Shaping a nanobody against a bacterial DUF3806 protein

The starting design is a 114-residue nanobody that sets its three binding loops, the CDRs, against the strands and neighbouring loops of a bacterial DUF3806 domain-containing protein. Structures and outcomes alike are computed rather than measured, with each effect judged by comparing predicted interfaces.

Target sequence: MRTQLEFVSDAFPAYPQESDSINPGIWGRRLAEFIATGLTAHGFQPGEPIAEDWGWCVPIQHDAFPMFVGCSNQVEPGGNRFLCLIDPSTPTVKKGFFKRIDTRADVERLAQALEAALRTSPEVRDLAWTEDSGSDEDES

Starting nanobody: DVQLQESGGGLVQAGGSLRLSCAASGSVSSFMYMGWWRQAPGKEREFVARIGLSGYTDLADSVKGRFTISIDSAENTLALQMNRLKPEDTAVYYCFARNRGKYWGQGTQVTVSS

Computed backbone of the complex, before any changes:
């Protein structure tokens, strides 16, 4: 499943005071706001971005199961490398006690919309879907 | 900026249980997701379980129904409850956390004797 999107952009700097004493060096509010606008244009219903101690969370209204896009600058120096992470990252979720719902189609539709929204910004570069394999595992 | 420390590994007989814990320390108290990976001798590190931002979990097929992943977000403590352990579960188990960076623990040995 495509759930981790990494890229470089100078279009999403921190707001003044966004990196306060609680979260020094961490931001993503401009990115989260941009994504919320872009996802709305692609037929999703994002809510207000929510501040987290790692960045910003964009909740996505969805009847079958909650969805979210997490937004943050990466640890890398320079402050222009970003991560967007789609949740759920699991191929199924439980609905009640006995039922699992397949997430793959909804997550892929969100992934396509997210990539499309980011590509409307001409300053987005090196956009790549990644995975945390823990090894040199072949992705083919 | 973030450090992960696993605990709870050891030697157990097949059919037994272990509970692994992973404590996070440093400047950040939450993560977009956390998980467990394992590496047996001579094999590549493989996925075991993850828990996401919304609390949804995913487990490798080989451990479904036997392992449970949980998180105490107030204490940044990740747990892996391992039941009905098999010799094939013998590995070094690594805690992993993802937010703006990727953080790996040093690993804890789990050995399941037949």
């Amino acid at each position: 499943m495509r759930t981790q999107l990494e890229f470089v952009s100078d279009a999403f700097p921190a707001y003044p005071q966004e990196s306060d004493s609680i979260n020094p060096g961490i931001w993503g509010r401009r990115l989260a706001e941009f994504i919320a606008t872009g996802l709305t244009a692609h037929g999703f219903q994002p809510g207000e971005p929510i501040a987290e101690d790692w960045g910003w969370c964009v909740p996505i209204q969805h009847d079958a199961f909650p969805m979210f896009v997490g937004c943050s600058n990466q640890v890398e120096p320079g402050g222009n490398r970003f991560l967007c992470l789609i949740d759920p990252s699991t191929p199924t979720v439980k609905k009640g006690f006995f039922k699992r719902i397949d997430t793959r189609a909804d997550v892929e539709r969100l992934a396509q919309a997210l990539e499309a929204a980011l590509r409307t910004s001409p300053e987005v570069r090196d956009l790549a879907w990644t995975e945390d394999s823990g090894s040199d595992e072949d992705e083919s | 900026d973030v450090q992960l420390q696993e605990s709870g590994g050891g030697l157990v007989q097949a059919g037994g249980s272990l509970r692994l814990s992973c404590a996070a320390s440093g400047s950040v108290s939450s993560f977009m997701y956390m998980g467990w990976w394992r590496q047996a001798p001579g094999k590549e590190r493989e996925f075991v379980a993850r828990i996401g931002l919304s609390g949804y979990t995913d487990l490798a097929d080989s451990v479904k129904g036997r392992f449970t992943i949980s998180i105490d977000s107030a204490e940044n403590t990740l747990a892996l409850q391992m039941n009905r352990l098999k010799p094939e579960d013998t590995a070094v188990y690594y805690c992993f956390a993802r937010n703006r960076g990727k953080y790996w623990g040093q690993g804890t040995q789990v050995t399941v004797s037949s």

Numbering runs sequentially along each chain, without an antibody scheme. In CDR1, Ser29 hydrogen-bonds to target Asp53, and Met32 lies against target Trp54, Gly70, Leu83 and Leu85. CDR2 covers target Phe68, Asp87, Thr90 and Val93. In CDR3, Arg98 and Lys102 form salt bridges with target Glu6 and Asp132, respectively. Each edit is made on the best design so far and carried forward only if it comes out ahead.

Q: Binder Gly52, in CDR2, only grazes target Asp87. What does phenylalanine in place of Gly52 do?

A: It is predicted to diminish binding. No reliable placement emerges for this nanobody, so contacts cannot explain the loss.

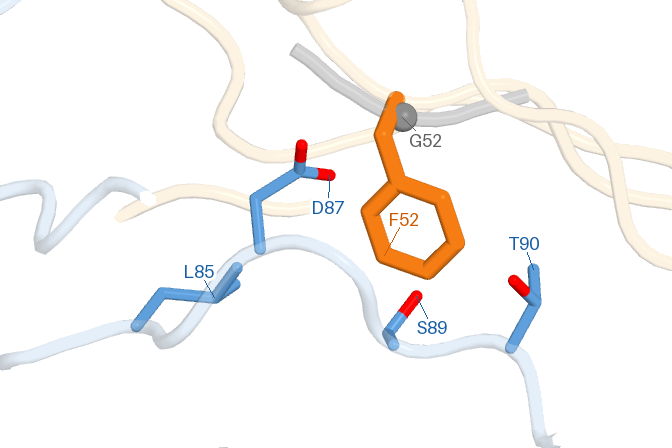
Phenylalanine in place of Gly52, overlaid on the earlier pose, with the old residue gray, the new one orange, and target Leu85, Asp87, Ser89 and Thr90 blue. In every panel, a dashed line is a polar contact in that particular model; the text counts only contacts that most of the models share.

Q: Binder Ser30, in CDR1, brushes target Asp53 and Trp54. How does isoleucine in place of Ser30 fare?

A: The design comes out behind in the prediction. A small polar side chain becomes a branched hydrophobic one, but the complex is too uncertain to show why that matters.

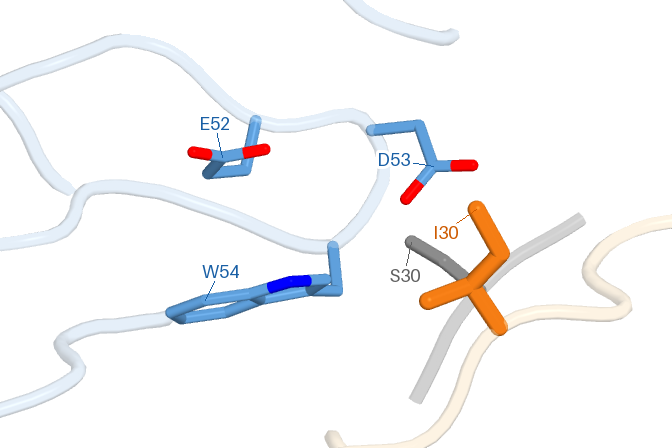
Isoleucine in place of Ser30, with target Glu52, Asp53 and Trp54.

Q: Binder Asp58, in CDR2, rests against target Thr90. What follows from glycine in place of Asp58?

A: Predicted binding diminishes, and the pose is unsettled. Losing the side chain that meets Thr90, or loosening the backbone, may be responsible.

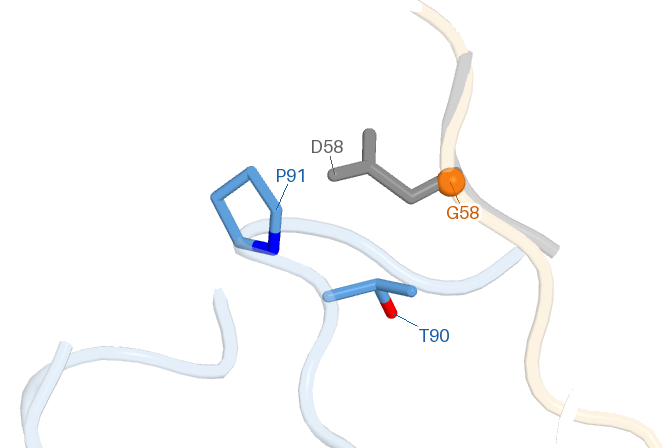
Glycine in place of Asp58, overlaid on the earlier pose, with target Thr90 and Pro91.

Q: Binder Arg100, in CDR3, lies along target Ile26, Gln74 and Val75. It hydrogen-bonds to the backbone of target Gly25 and pairs its own backbone with that of Val75. What about proline in place of Arg100?

A: The prediction is about level, so arginine stays. Proline lacks both the charge and the backbone NH, but without a trustworthy pose it is unclear why the exchange costs so little.

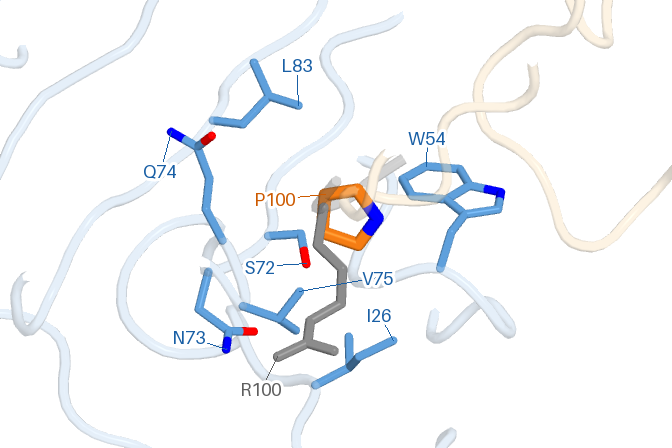
Proline in place of Arg100, with target residues including Ile26, Gln74 and Val75.

Q: Binder Thr57, in CDR2, has only marginal contact with target Thr90. What is the effect of histidine in place of Thr57?

A: This design falls behind in the prediction. Where the larger ring would sit is uncertain, and the cause remains open.

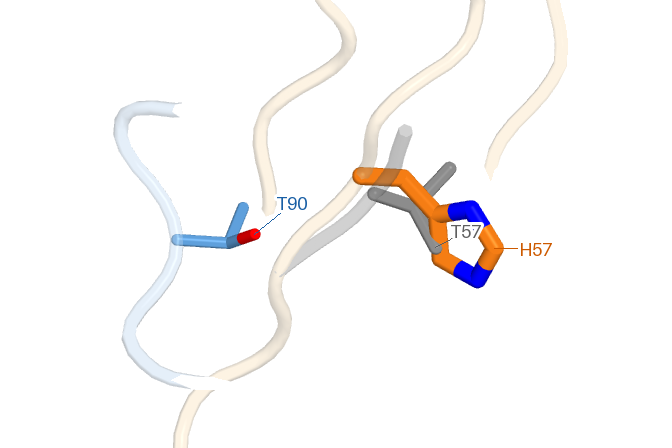
Histidine in place of Thr57, overlaid on the earlier pose, with target Thr90.

Q: Binder Phe31, in CDR1, just reaches target Trp54. How does isoleucine in place of Phe31 compare?

A: It is predicted to diminish binding, and gives no dependable arrangement of the two proteins. Since the ring hardly meets the target, its role may be to support its own loop.

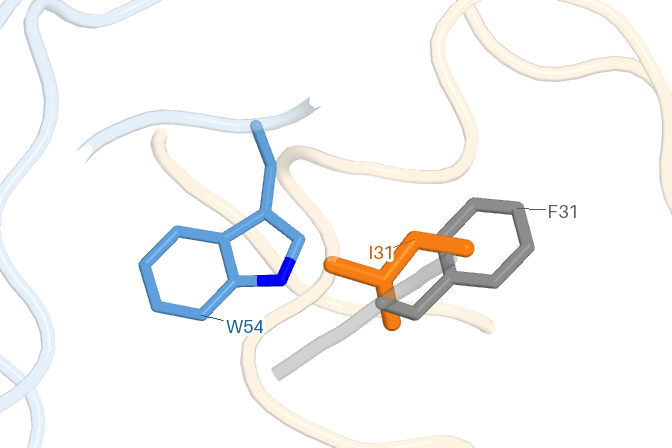
Isoleucine in place of Phe31, overlaid on the earlier pose, with target Trp54.

Q: Binder Arg100 still bonds to the target backbone at Gly25 and Val75. What happens with phenylalanine in place of Arg100?

A: The design comes out behind in the prediction, leaving the start as the best design so far. Its pose is doubtful, so a poor fit for the bulky, rigid ring is only a guess.

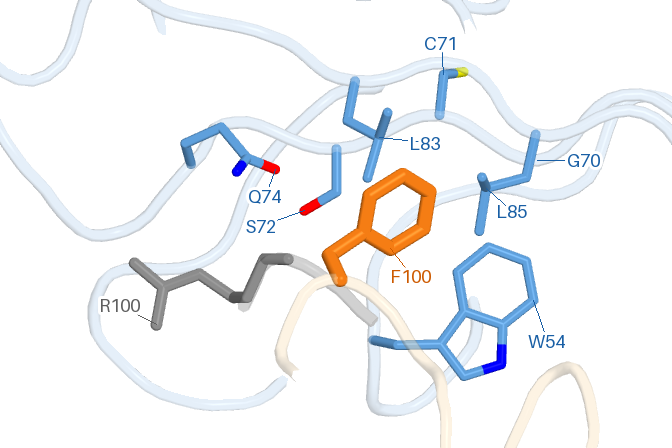
Phenylalanine in place of Arg100, with target residues including Trp54, Ser72, Gln74 and Leu83.

Q: The same binder arginine spans target Gly25, Ile26, Gln74 and Val75. What does asparagine in place of Arg100 do?

A: It is predicted to boost binding and is carried forward. Asn100 gives up the Gly25 bond but keeps contact with Ile26 and Gln74 and the backbone pairing with Val75. Binder Arg98 also gains contact with target Asp132. With proline level and phenylalanine behind, the site seems not to need a long or charged side chain, and a compact polar one may let CDR3 settle better.

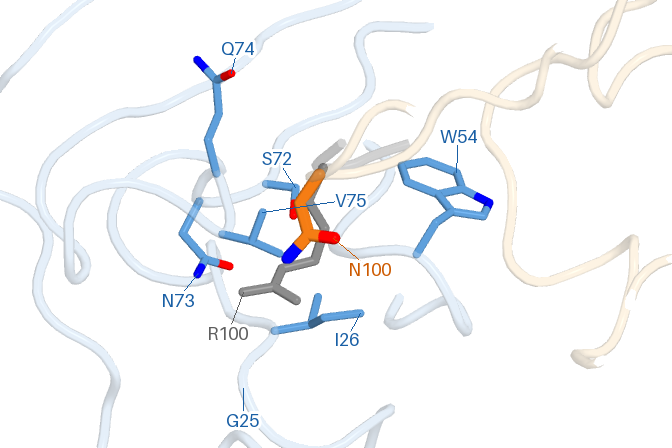
Asparagine in place of Arg100, with target residues including Gly25, Ile26, Gln74 and Val75.

Q: Binder Met32 now nestles among target Trp54, Cys71, Leu83 and Leu85. How does leucine in place of Met32 fare?

A: It comes out behind in the prediction. Leucine keeps Trp54 and Leu85 but loses Cys71 and Leu83. Both side chains are hydrophobic, so methionine's longer, flexible reach probably makes the difference.

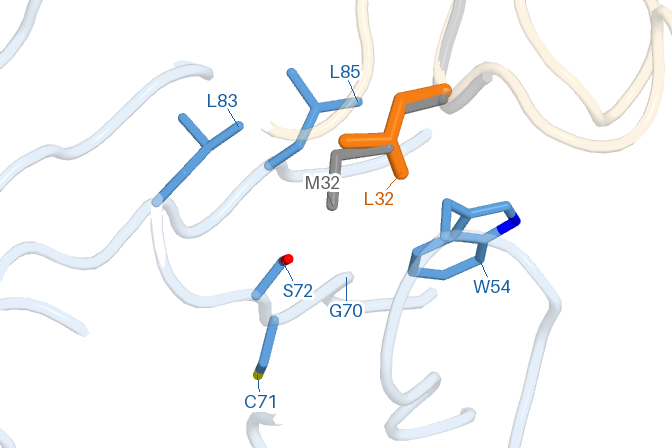
Leucine in place of Met32, with target residues including Trp54, Cys71, Leu83 and Leu85.

Q: Binder Tyr56, in CDR2, leans on target Pro88 and Val93. What about lysine in place of Tyr56?

A: Predicted binding is essentially unchanged, and tyrosine stays. Lysine meets the same residues, which suggests that its hydrocarbon stem can stand in for the ring.

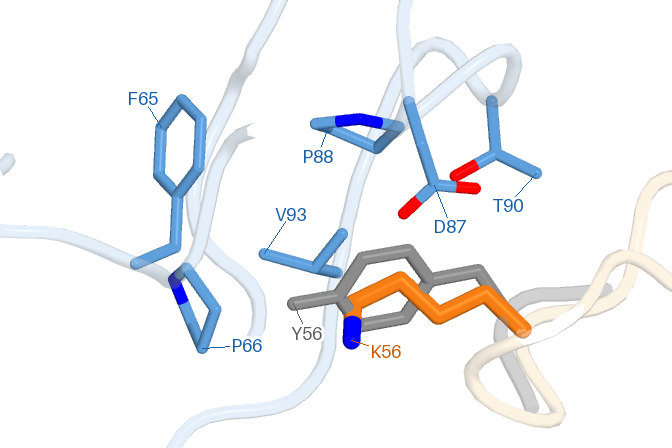
Lysine in place of Tyr56, with target residues including Pro88 and Val93.

Q: In the best design so far, binder Gly52 has no consistent target contact. What does phenylalanine in place of Gly52 do here?

A: The design comes out ahead in the prediction, and Phe52 is kept. The ring lies against target Leu85, Ser89 and Thr90, probably filling space that glycine leaves empty. The same edit loses on the starting design, which differs only at binder position 100. Asn100 may therefore steady a pose in which the ring fits.

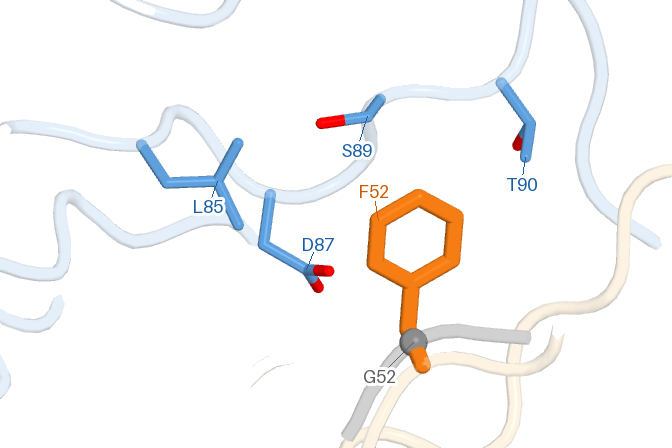
Phenylalanine in place of Gly52, with target Leu85, Asp87, Ser89 and Thr90.

Q: Binder Phe52 covers target Leu85, Ser89 and Thr90. What follows from glutamine in place of Phe52?

A: The edit is predicted to diminish binding. Glutamine hydrogen-bonds to target Asp87 and Ser89 and touches Pro88, but leaves Leu85 and Thr90. Polar groups must shed water to bond with each other, so the new bonds may not repay the lost hydrophobic contact.

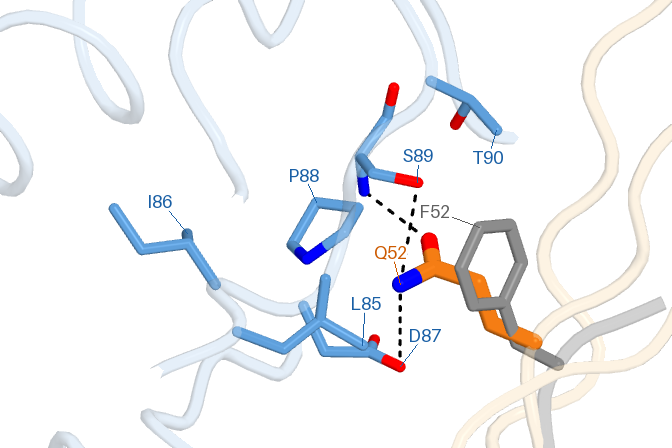
Glutamine in place of Phe52, with target Leu85 through Thr90.

Q: Binder Asn99, in CDR3, skims target Trp54 and Leu83. How does glycine in place of Asn99 compare?

A: It is predicted to boost binding and joins Phe52 and Asn100. The Gly99 backbone hydrogen-bonds to target Gln74. Binder Ser29 gains packing with target Asp53, and binder Met32 with target Gly70 and Cys71, while binder Phe52 loses target Thr90. Removing a little-used side chain and freeing the backbone may let CDR3 and CDR1 sit closer to the target.

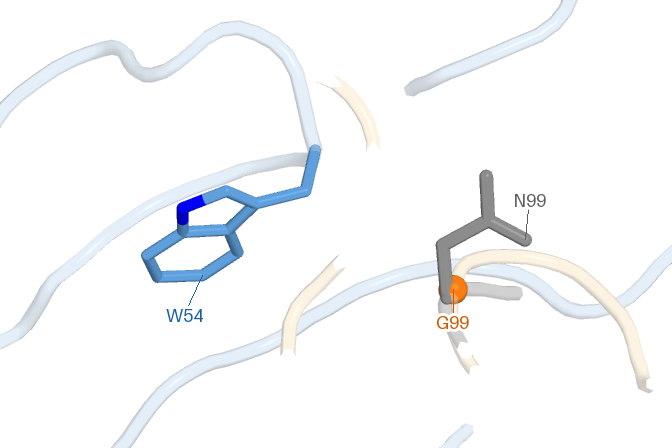
Glycine in place of Asn99, with target Trp54.

Q: Binder Leu53, in CDR2, now makes only glancing contact with target Trp54. What is the effect of methionine in place of Leu53?

A: This design comes out ahead in the prediction and becomes the best design so far. Methionine touches Trp54 just as lightly, so the contacts do not explain the gain.

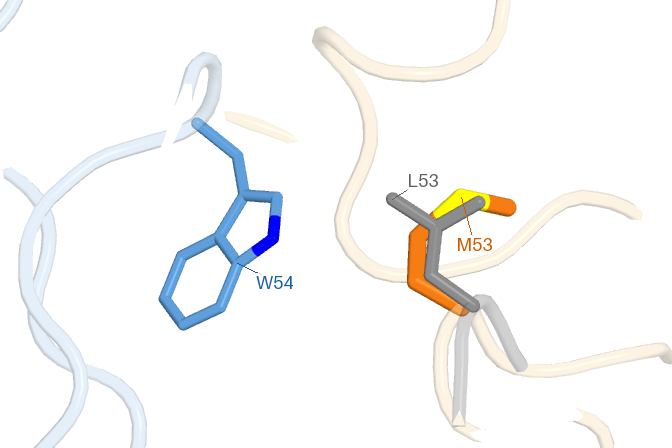
Methionine in place of Leu53, with target Trp54.

Q: Binder Ser54, in CDR2, sits against target Phe68 and hydrogen-bonds to target Asp87. What happens with asparagine in place of Ser54?

A: Predicted binding diminishes, so serine stays. Asparagine keeps the Asp87 bond but loses Phe68, suggesting that the smaller serine is better sized to meet both.

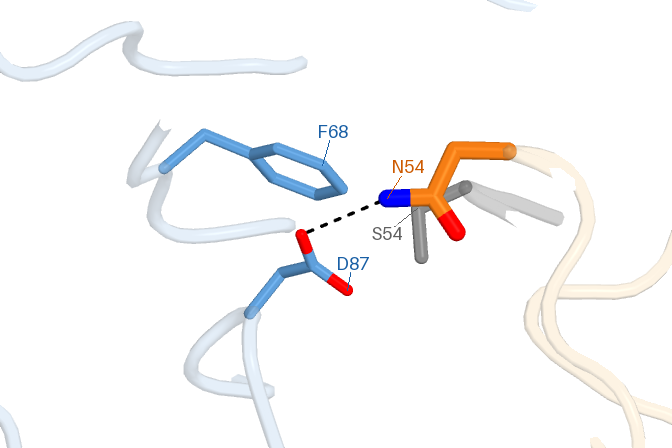
Asparagine in place of Ser54, with target Phe68 and Asp87.

The best design overall carries Phe52, Met53, Gly99 and Asn100. It comes out far ahead of the start in the prediction, with a confidently modelled interface.

Final nanobody: DVQLQESGGGLVQAGGSLRLSCAASGSVSSFMYMGWWRQAPGKEREFVARIFMSGYTDLADSVKGRFTISIDSAENTLALQMNRLKPEDTAVYYCFARGNGKYWGQGTQVTVSS

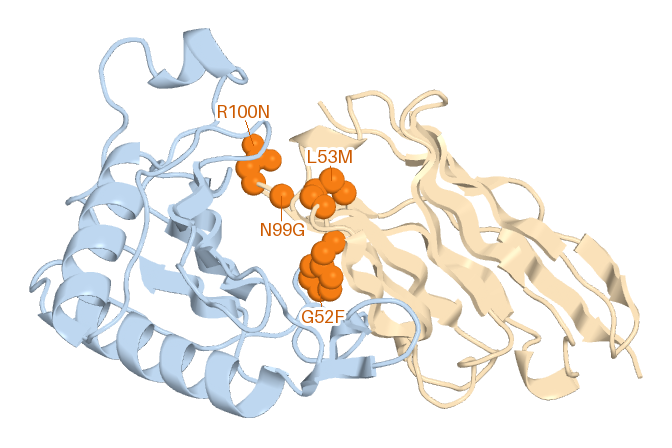
The whole final complex, with the target pale blue, the binder pale orange and the side chains that differ from the start as orange spheres.

Against this target, the predictions favor hydrophobic cover for the patch around its Trp54, Leu83 and Leu85, supplied by a long, flexible methionine at binder position 32 and, once Asn100 is present, an aromatic ring at 52. In CDR3 they favor glycine at 99 and compact, polar asparagine at 100, whose backbones bond to target Gln74 and Val75. In CDR2 they prefer methionine to leucine at 53 and a small hydrogen-bonding serine at 54, while 56 accepts tyrosine or lysine. Binder Ser29, Tyr33, Arg98 and Lys102 supply polar and charged partners for the target's acidic Asp53, Asp132 and Glu6, though no edit tests them.

The predictions argue against shortening the reach of binder Met32, trading Phe52 for glutamine's hydrogen bonds, enlarging Ser54 to asparagine, stripping Asp58 to glycine or putting phenylalanine at 100. They also disfavor isoleucine at 30 or 31 and histidine at 57. Those three results, like the ones for Gly58 and Phe100, come from uncertain poses on the starting design, and position 52 shows that a predicted outcome can change with the rest of the binder.